# Fitting a minibinder to a fimbrial-type adhesion domain

A threonine at the end of a short helix stands out in this site, with isoleucines close by and a glycine immediately after it. Strands and a loop bearing an aspartate and a lysine complete the surface. The target is a fimbrial-type adhesion domain-containing protein from Photobacterium, and the binder has 73 residues. All structures and outcomes here are model predictions, and none has been checked by experiment.

Target sequence: MSVNKIAFAVLLLSSNYAMAHTAEVTVNISGNIISPGCTVNDNNDETVDFETVDTGQVITGIITETVPVVIDCEMPEIIAGINIKYNPIDTLGSSNGILSTNNEELGIKLLVEGSNLAFDQNYSIDIGNEKQYIHDVTAILIYIGDGSYKDLNPGEFTSKLRITLTYY

Starting binder: MTREEEAERFAGFLAELLRLGAITPDVRRVILREFQKSGDYEKMVNAVAFNLQFRPNLSEETKEEVRRAAARQ

Backbone model:
């Protein structure tokens, strides 16, 4: 390397240390941390439709439908507890787990895990490490009148059940 | 059991329910019709006994006798 090239290299190094220029910028870093939670039926209303049932079948048969109660948790391992509770809406419920309908002689008997469903009771769910749990709920049409099947008025019937999920 | 044996036992079950005052003659007739259509013997015995437990006009004694009658089937 010639002497001129060595001098040029030294000047460049001196310039860098003697005449430093500073620039500062900010990088904003943000995010959102949420606690993962649970849902029941994807937080959607569900419909249980018994379709068309003969009045004789109500009195003489077991006419059943499964009530969808599907609990989904994103991180089940951090969930300390899950309770699910069932209540009637705008109708009366009995201590025997029976919903009234708009038809005064037709009721809907509810079972949970094969036993009587108690309204306004917290059912404790042990989901373990599973992301989904299905609560086994069955709805059964029953005649609750004191006459013959001829007293059961034909027509559409409705009732409503509130499902409340609480987790912590 | 054969279907004939089931029908005879089912008719006897309903005759007992009628005697207990748990069902009326009209209800008995409807139940027999449903059985004859395609009724499973065990399912229908249990269904009838189950539905009668929710009748408000039946005494608890009568409901118990219905359960006992169903259990003998």
């Amino acid at each position: 390397m010639s002497v001129n090239k060595i001098a040029f290299a030294v000047l460049l190094l001196s310039s860098n240390y003697a005449m430093a220029h500073t620039a500062e910028v900010t990088v904003n870093i943000s995010g959102n941390i949420i606690s993962p939670g649970c849902t029941v039926n994807d937080n959607n209303d569900e419909t249980v439709d018994f379709e068309t049932v003969d009045t004789g079948q109500v009195i003489t048969g077991i006419i059943t439908e499964t009530v969808p109660v599907v609990i989904d948790c994103e991180m089940p391992e951090i969930i300390a507890g899950i309770n699910i509770k069932y209540n009637p809406i705008d109708t009366l419920g009995s201590s025997n787990g029976i919903l009234s309908t708009n038809n005064e002689e037709l009721g809907i008997k509810l079972l949970v895990e094969g036993s009587n469903l108690a309204f306004d009771q917290n059912y404790s769910i042990d989901i373990g490490n599973e992301k989904q749990y299905i609560h086994d709920v069955t709805a059964i049409l029953i005649y609750i009148g004191d006459g013959s099947y001829k007293d059961l008025n034909p027509g559409e019937f409705t009732s409503k059940l509130r499902i409340t999920l609480t987790y912590y | 059991m054969t279907r004939e044996e089931e029908a005879e036992r089912f008719a006897g079950f309903l005759a007992e329910l009628l005697r207990l005052g748990a069902i009326t003659p009209d209800v008995r007739r409807v139940i027999l019709r449903e059985f004859q259509k395609s009724g499973d013997y065990e399912k229908m015995v249990n269904a009838v006994a189950f539905n009668l437990q929710f009748r408000p006009n039946l005494s608890e004694e009568t409901k118990e006798e219905v359960r006992r009658a169903a259990a003998r089937q």

The binder's helix 2 reaches the target's G56, T60, Y149 and K150. Helix 3 lies across target residues T60 to I62 and the strands carrying I98, K109, I140 and I142, and the binder loop that follows meets the target's Y143 to G147. Each round edits the best binder so far, called the reference, and is compared with it.

## Round 1: N51->I

N51, in the binder's helix 3, lightly brushes the target's V58, I59, G61 and L141 to Y143. Isoleucine here is predicted to weaken binding. The variant has no reliable pose. Although the surroundings are largely hydrophobic, a branched side chain may fit poorly and cannot hydrogen-bond to nearby backbone.

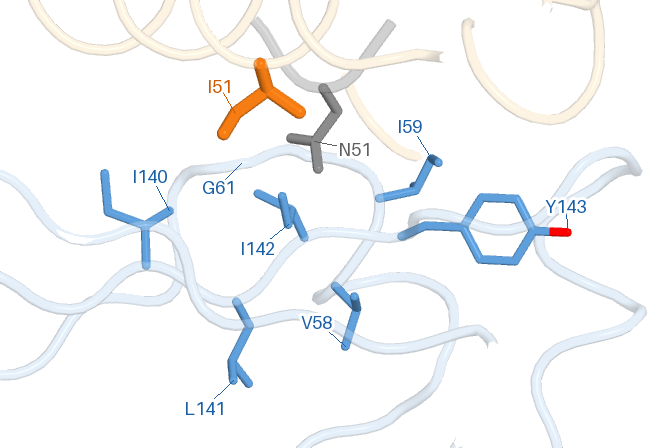
N51->I beside the target's I59, G61, I142 and Y143, with the old side chain gray, the new one orange and target residues blue. Dashes in these pictures mark polar contacts in a single prediction; only those that persist from model to model count as bonds in the text.

## Round 2: V48->I

The binder's V48, also in helix 3, just grazes the target's T60. Predicted affinity is lower with isoleucine, and the binder's placement becomes uncertain. There may be little room for another carbon against the target's helix.

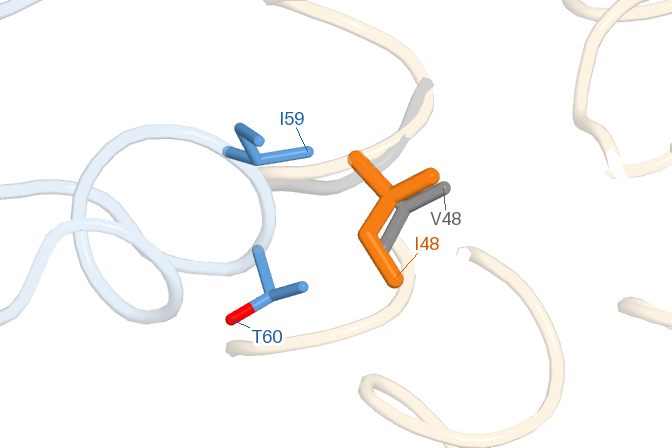
V48->I near the target's I59 and T60, with the variant laid onto the earlier pose.

## Round 3: R55->E

Binder loop residue R55 rests on the target's Y143 and hydrogen-bonds to the backbone of G145 and G147. The calculation disfavors glutamate and finds no dependable pose. A carboxylate cannot donate those hydrogen bonds, and the target's D146 may repel it.

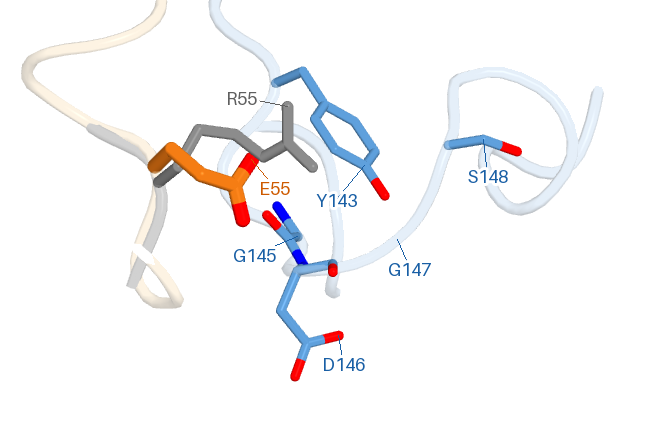
R55->E, laid onto the earlier pose, near the target's Y143, G145, D146 and G147.

## Round 4: F50->Q

From helix 3, the binder's F50 lies against the target's K109 and I140. With glutamine the modelled interface deteriorates, leaving no trustworthy arrangement. The ring probably covers the isoleucine and the lysine's hydrocarbon stem better than a polar amide can.

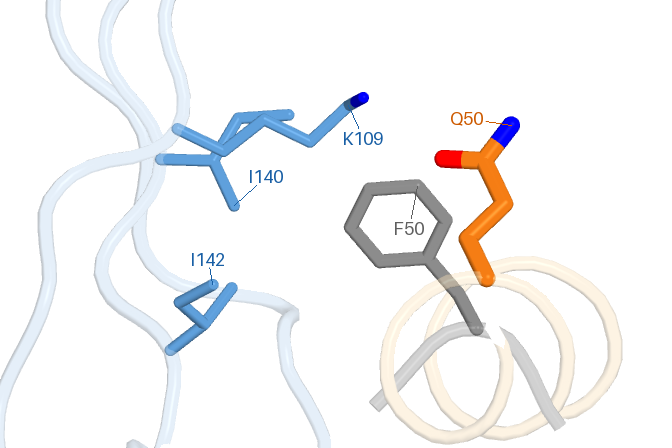
F50->Q opposite the target's K109, I140 and I142.

## Round 5: N51->Q

This edit lengthens the binder's N51, which only skims the target around I59, G61 and I142. It is predicted to strengthen binding, and the variant becomes the reference. Q51 sits against the target's I59 and G61 and hydrogen-bonds to the I59 backbone. The extra methylene probably gives the amide the reach it needs while keeping the polarity that isoleucine lacks.

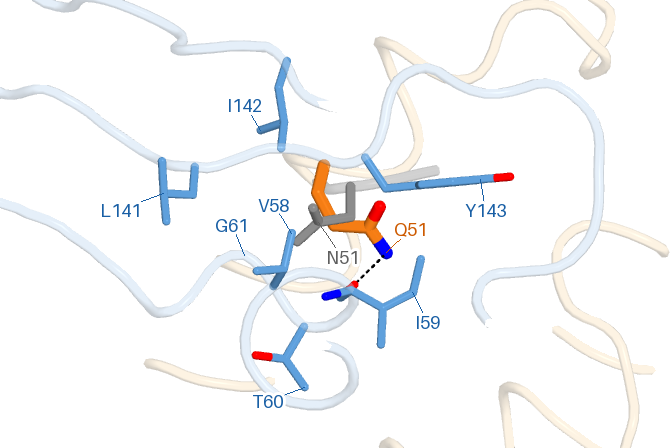
N51->Q among the target's I59, G61, I142 and Y143.

## Round 6: V27->F and E34->Q

Both edits are in the binder's helix 2. V27 makes glancing contact with the target's I59 and Y149, while E34 lies on G56, Q57 and T60, near the like charge of D54. Predicted affinity is much lower, and no pose is convincing. This round alone cannot divide the loss between the edits.

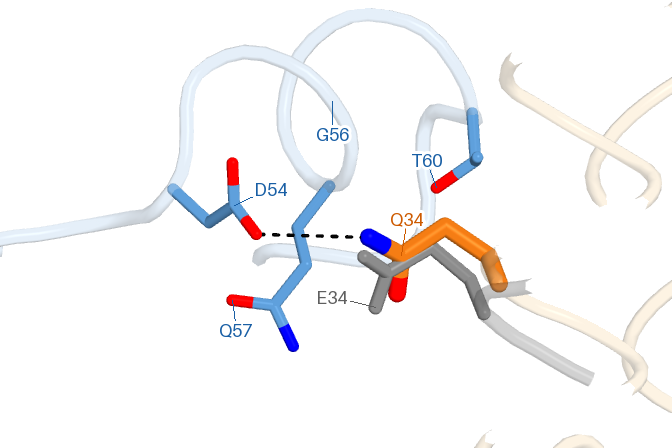
E34->Q near the target's D54, G56, Q57 and T60.

## Round 7: E34->Q

Now the binder's E34 is neutralized alone, at its station over the target's G56, Q57 and T60. The variant is inferior by the score. Q34 keeps Q57 and T60 but loses G56. Removing the apparent repulsion from the target's D54 brings no net gain, perhaps because glutamate's fit against the helix matters more.

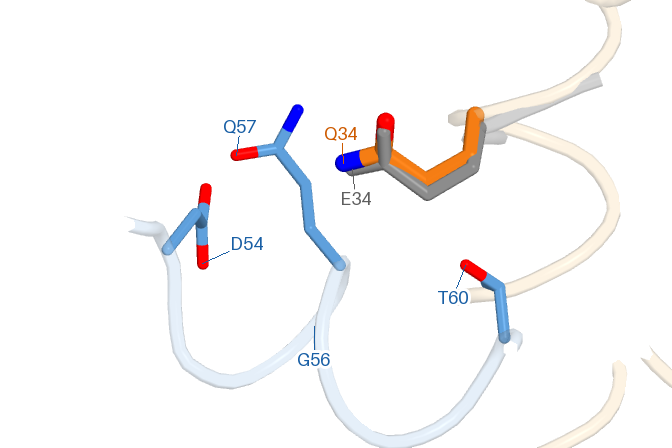
E34->Q facing the target's D54, G56, Q57 and T60.

## Round 8: E34->Q and P56->R

The same edit to the binder's E34, on the target's short helix, is paired with one to loop residue P56, which rests on the target's I144, G145 and D146. Together they are predicted to weaken binding. Q34 now meets the target's T60 and I62, while R56 hydrogen-bonds to the I144 backbone and lies against D146. Since E34->Q is disfavored alone, the arginine's own effect is unclear.

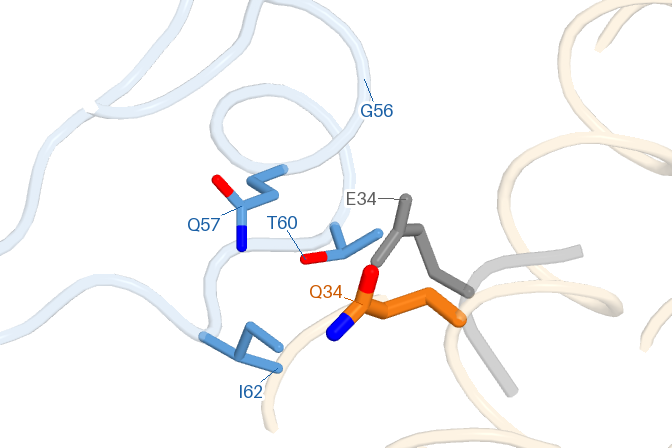
E34->Q with the target's G56, Q57, T60 and I62.

## Round 9: K43->L

K43, in the binder's helix 3, has no lasting contact with the target. The modelled interface deteriorates with leucine. L43 only grazes the target's I62; elsewhere, binder V30 gains the target's I59 and binder P56 loses D146. These small shifts do not clearly explain the result.

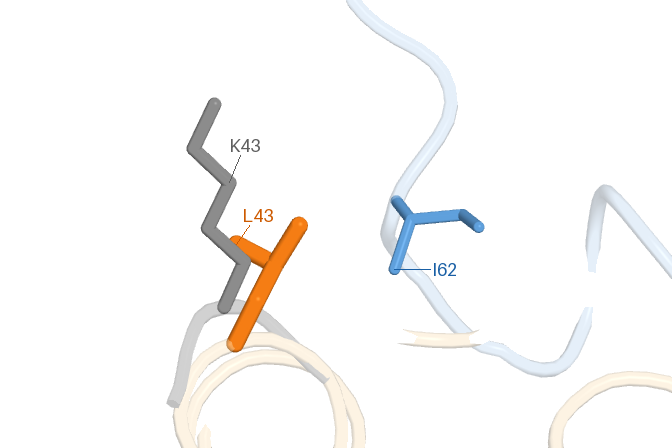
K43->L near the target's I62.

## Round 10: V27->F

The binder's V27, at the fringe of the target's I59 and Y149, is enlarged on its own. Phenylalanine is disfavored by the calculation, and the complex has no well-defined pose. The ring may be hard to accommodate as this reference sits on the target.

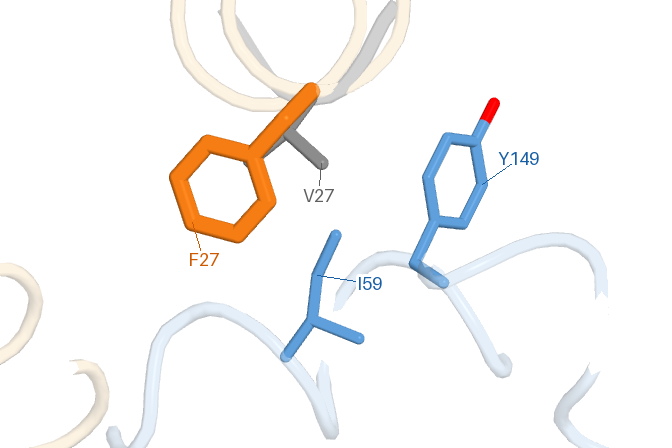
V27->F beside the target's I59 and Y149.

## Round 11: R55->V

In the current reference, the binder's R55 leans on the target's Y143. Valine is predicted to weaken binding sharply. No reliable pose emerges, suggesting that this version of the loop depends on arginine's long reach.

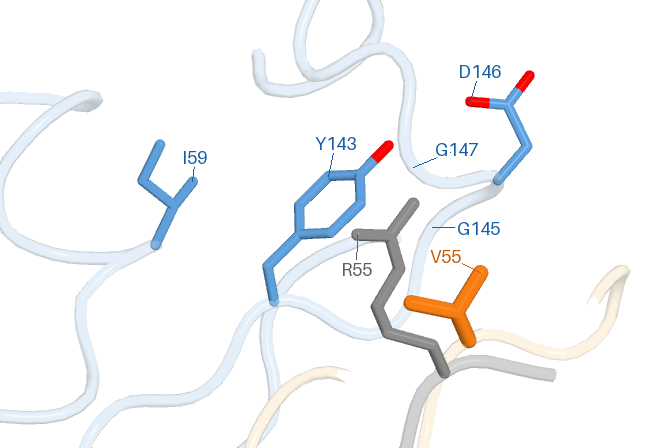
R55->V near the target's Y143, G145, D146 and G147.

## Round 12: A47->Y

The binder's A47 points from helix 3 onto the target's G61 and I62. Tyrosine is far inferior by the score, and the binder cannot be placed with confidence. An alanine facing a glycine implies a close approach of the backbones, which a large ring probably obstructs.

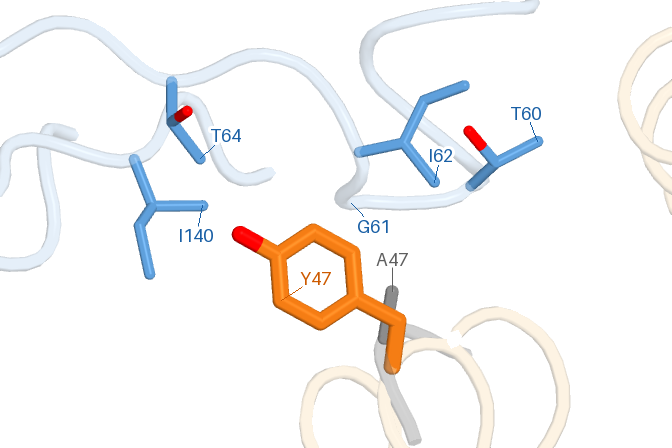
A47->Y against the target's T60, G61 and I62.

## Round 13: A47->G and P56->R

The binder's A47 loses the methyl that meets the target's G61 and I62, and P56, on the target's I144 to D146, becomes arginine. Predicted affinity is higher, and both edits enter the reference.

G47 only skims the target's T60 to I62, and R56 hydrogen-bonds to the I144 backbone. Binder V30, V48 and Q51 gain the target's I59, T60 and I142 respectively, while Q51 gives up G61 and its bond to the I59 backbone. The binder seems to reseat itself, though neither edit can be credited separately.

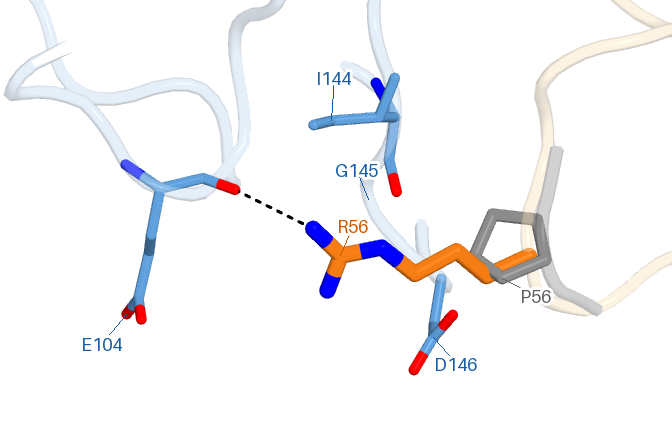
P56->R beside the target's I144, G145 and D146.

## Round 14: E34->D

This edit shortens the binder's E34, which lies on the target's G56 and T60 near D54. The calculation disfavors it. D34 retains only T60. Like glutamine, aspartate loses G56, so glutamate's length and charge may both help seat this side chain.

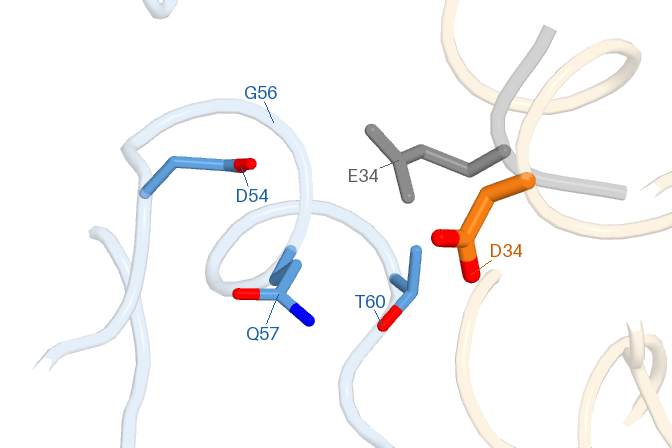
E34->D near the target's D54, G56 and T60.

## Round 15: K37->M

K37, in the binder's helix 2, makes slight contact with the target's D54. Predicted affinity is essentially unchanged with methionine, and the reference stays. M37 has no steady partner, so the lysine's charge appears to contribute little at this stage.

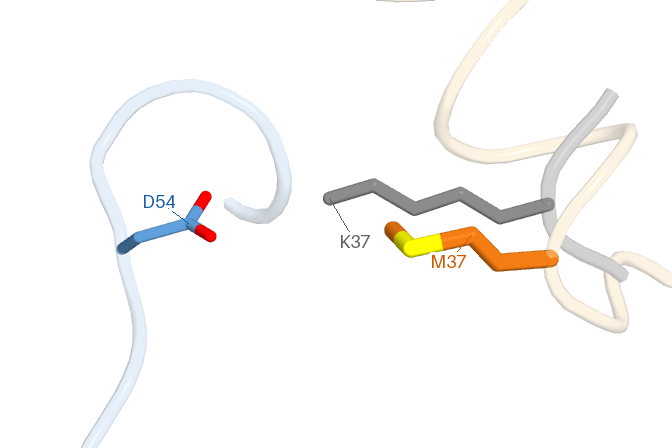
K37->M near the target's D54.

## Round 16: I31->F

The binder's I31, in helix 2, just reaches the target's I59. Phenylalanine is about level by the score and is not kept. F31 covers the target's I59 and T60, and binder R56 gains a salt bridge to D146, but binder V48 loses T60. The gains and the loss may cancel.

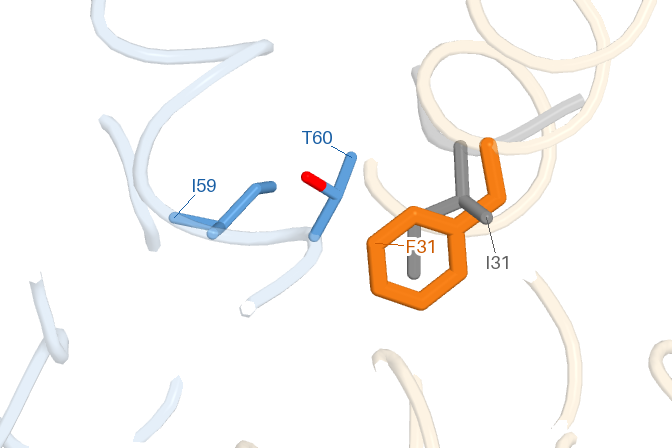
I31->F against the target's I59 and T60.

## Round 17: R55->V

This edit returns in a reference carrying G47 and R56, where the binder's R55 rests on the target's Y143 and hydrogen-bonds to the G145 and G147 backbone. The modelled interface improves greatly, and valine is kept.

V55 lies against the target's D146, and binder R56 gains a backbone-to-backbone hydrogen bond with G145. The reversal from round 11 must trace to G47, R56 or both. Plausibly, once R56 anchors the loop, a smaller neighbor lets it settle closer.

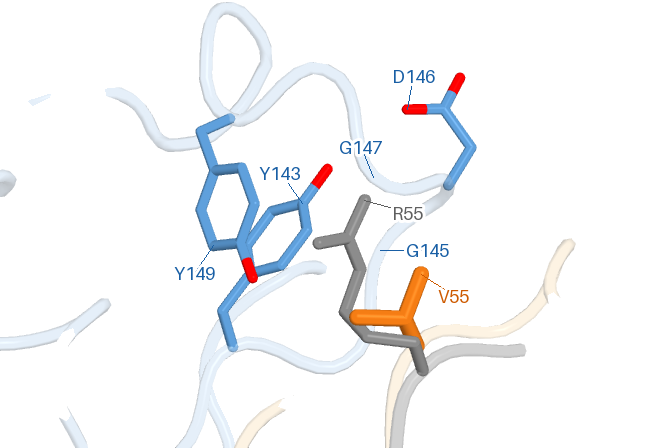
R55->V beside the target's Y143, G145, D146 and G147.

## Round 18: V27->F

The binder's V27, now resting on the target's Y149, is again replaced by phenylalanine. The edit is predicted to strengthen binding and is carried forward. F27 lies on the target's I59, and binder I31 gains T60 as V48 loses its packing there. The edits accepted since round 10 may have repositioned the binder enough to admit the ring.

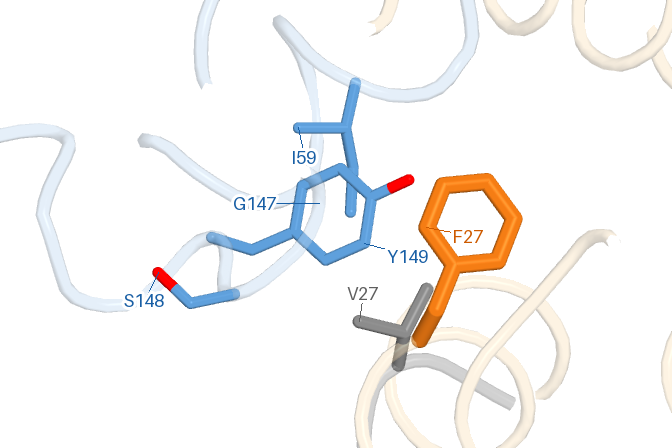
V27->F near the target's I59 and Y149.

## What the target wants

The best design combines V27->F, A47->G, N51->Q, R55->V and P56->R. It is far superior to the start by the score, and its interface is confidently predicted.

Final binder: MTREEEAERFAGFLAELLRLGAITPDFRRVILREFQKSGDYEKMVNGVAFQLQFVRNLSEETKEEVRRAAARQ

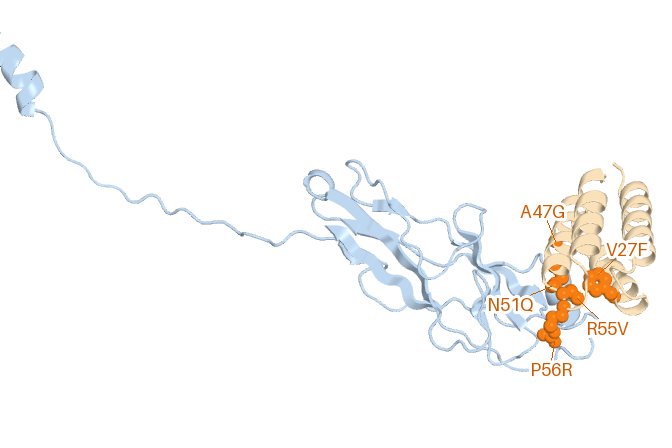
The final complex, with the target pale blue, the binder pale orange and side chains that differ from the start as orange spheres.

The predictions favor hydrophobic cover for two patches. Binder F27, V30, I31 and M44 gather around the target's I59 and T60, while F50 and F54 cover the strands around K109 and I142. Between them, position 51 suits glutamine, which ends up against the target's I59 and I142 and hydrogen-bonded to the Y143 backbone.

In the binder's loop, the calculation prefers V55 with R56, tested alongside G47. R56 bonds to the target's I144 and G145 backbone and forms a salt bridge with E105. Binder D26 and K37 pair with the target's K150 and D54, though D26 is never varied and K37 seems dispensable when tested. Binder position 34 does best as glutamate, despite the nearby acid.

The predictions argue against added bulk at binder positions 47 and 48, leucine at 43, glutamine at 50 and isoleucine at 51. Glutamate at 55 is disfavored in the one setting tried. V55 and F27 are favored only after other edits are in place, so neither should be copied without its context.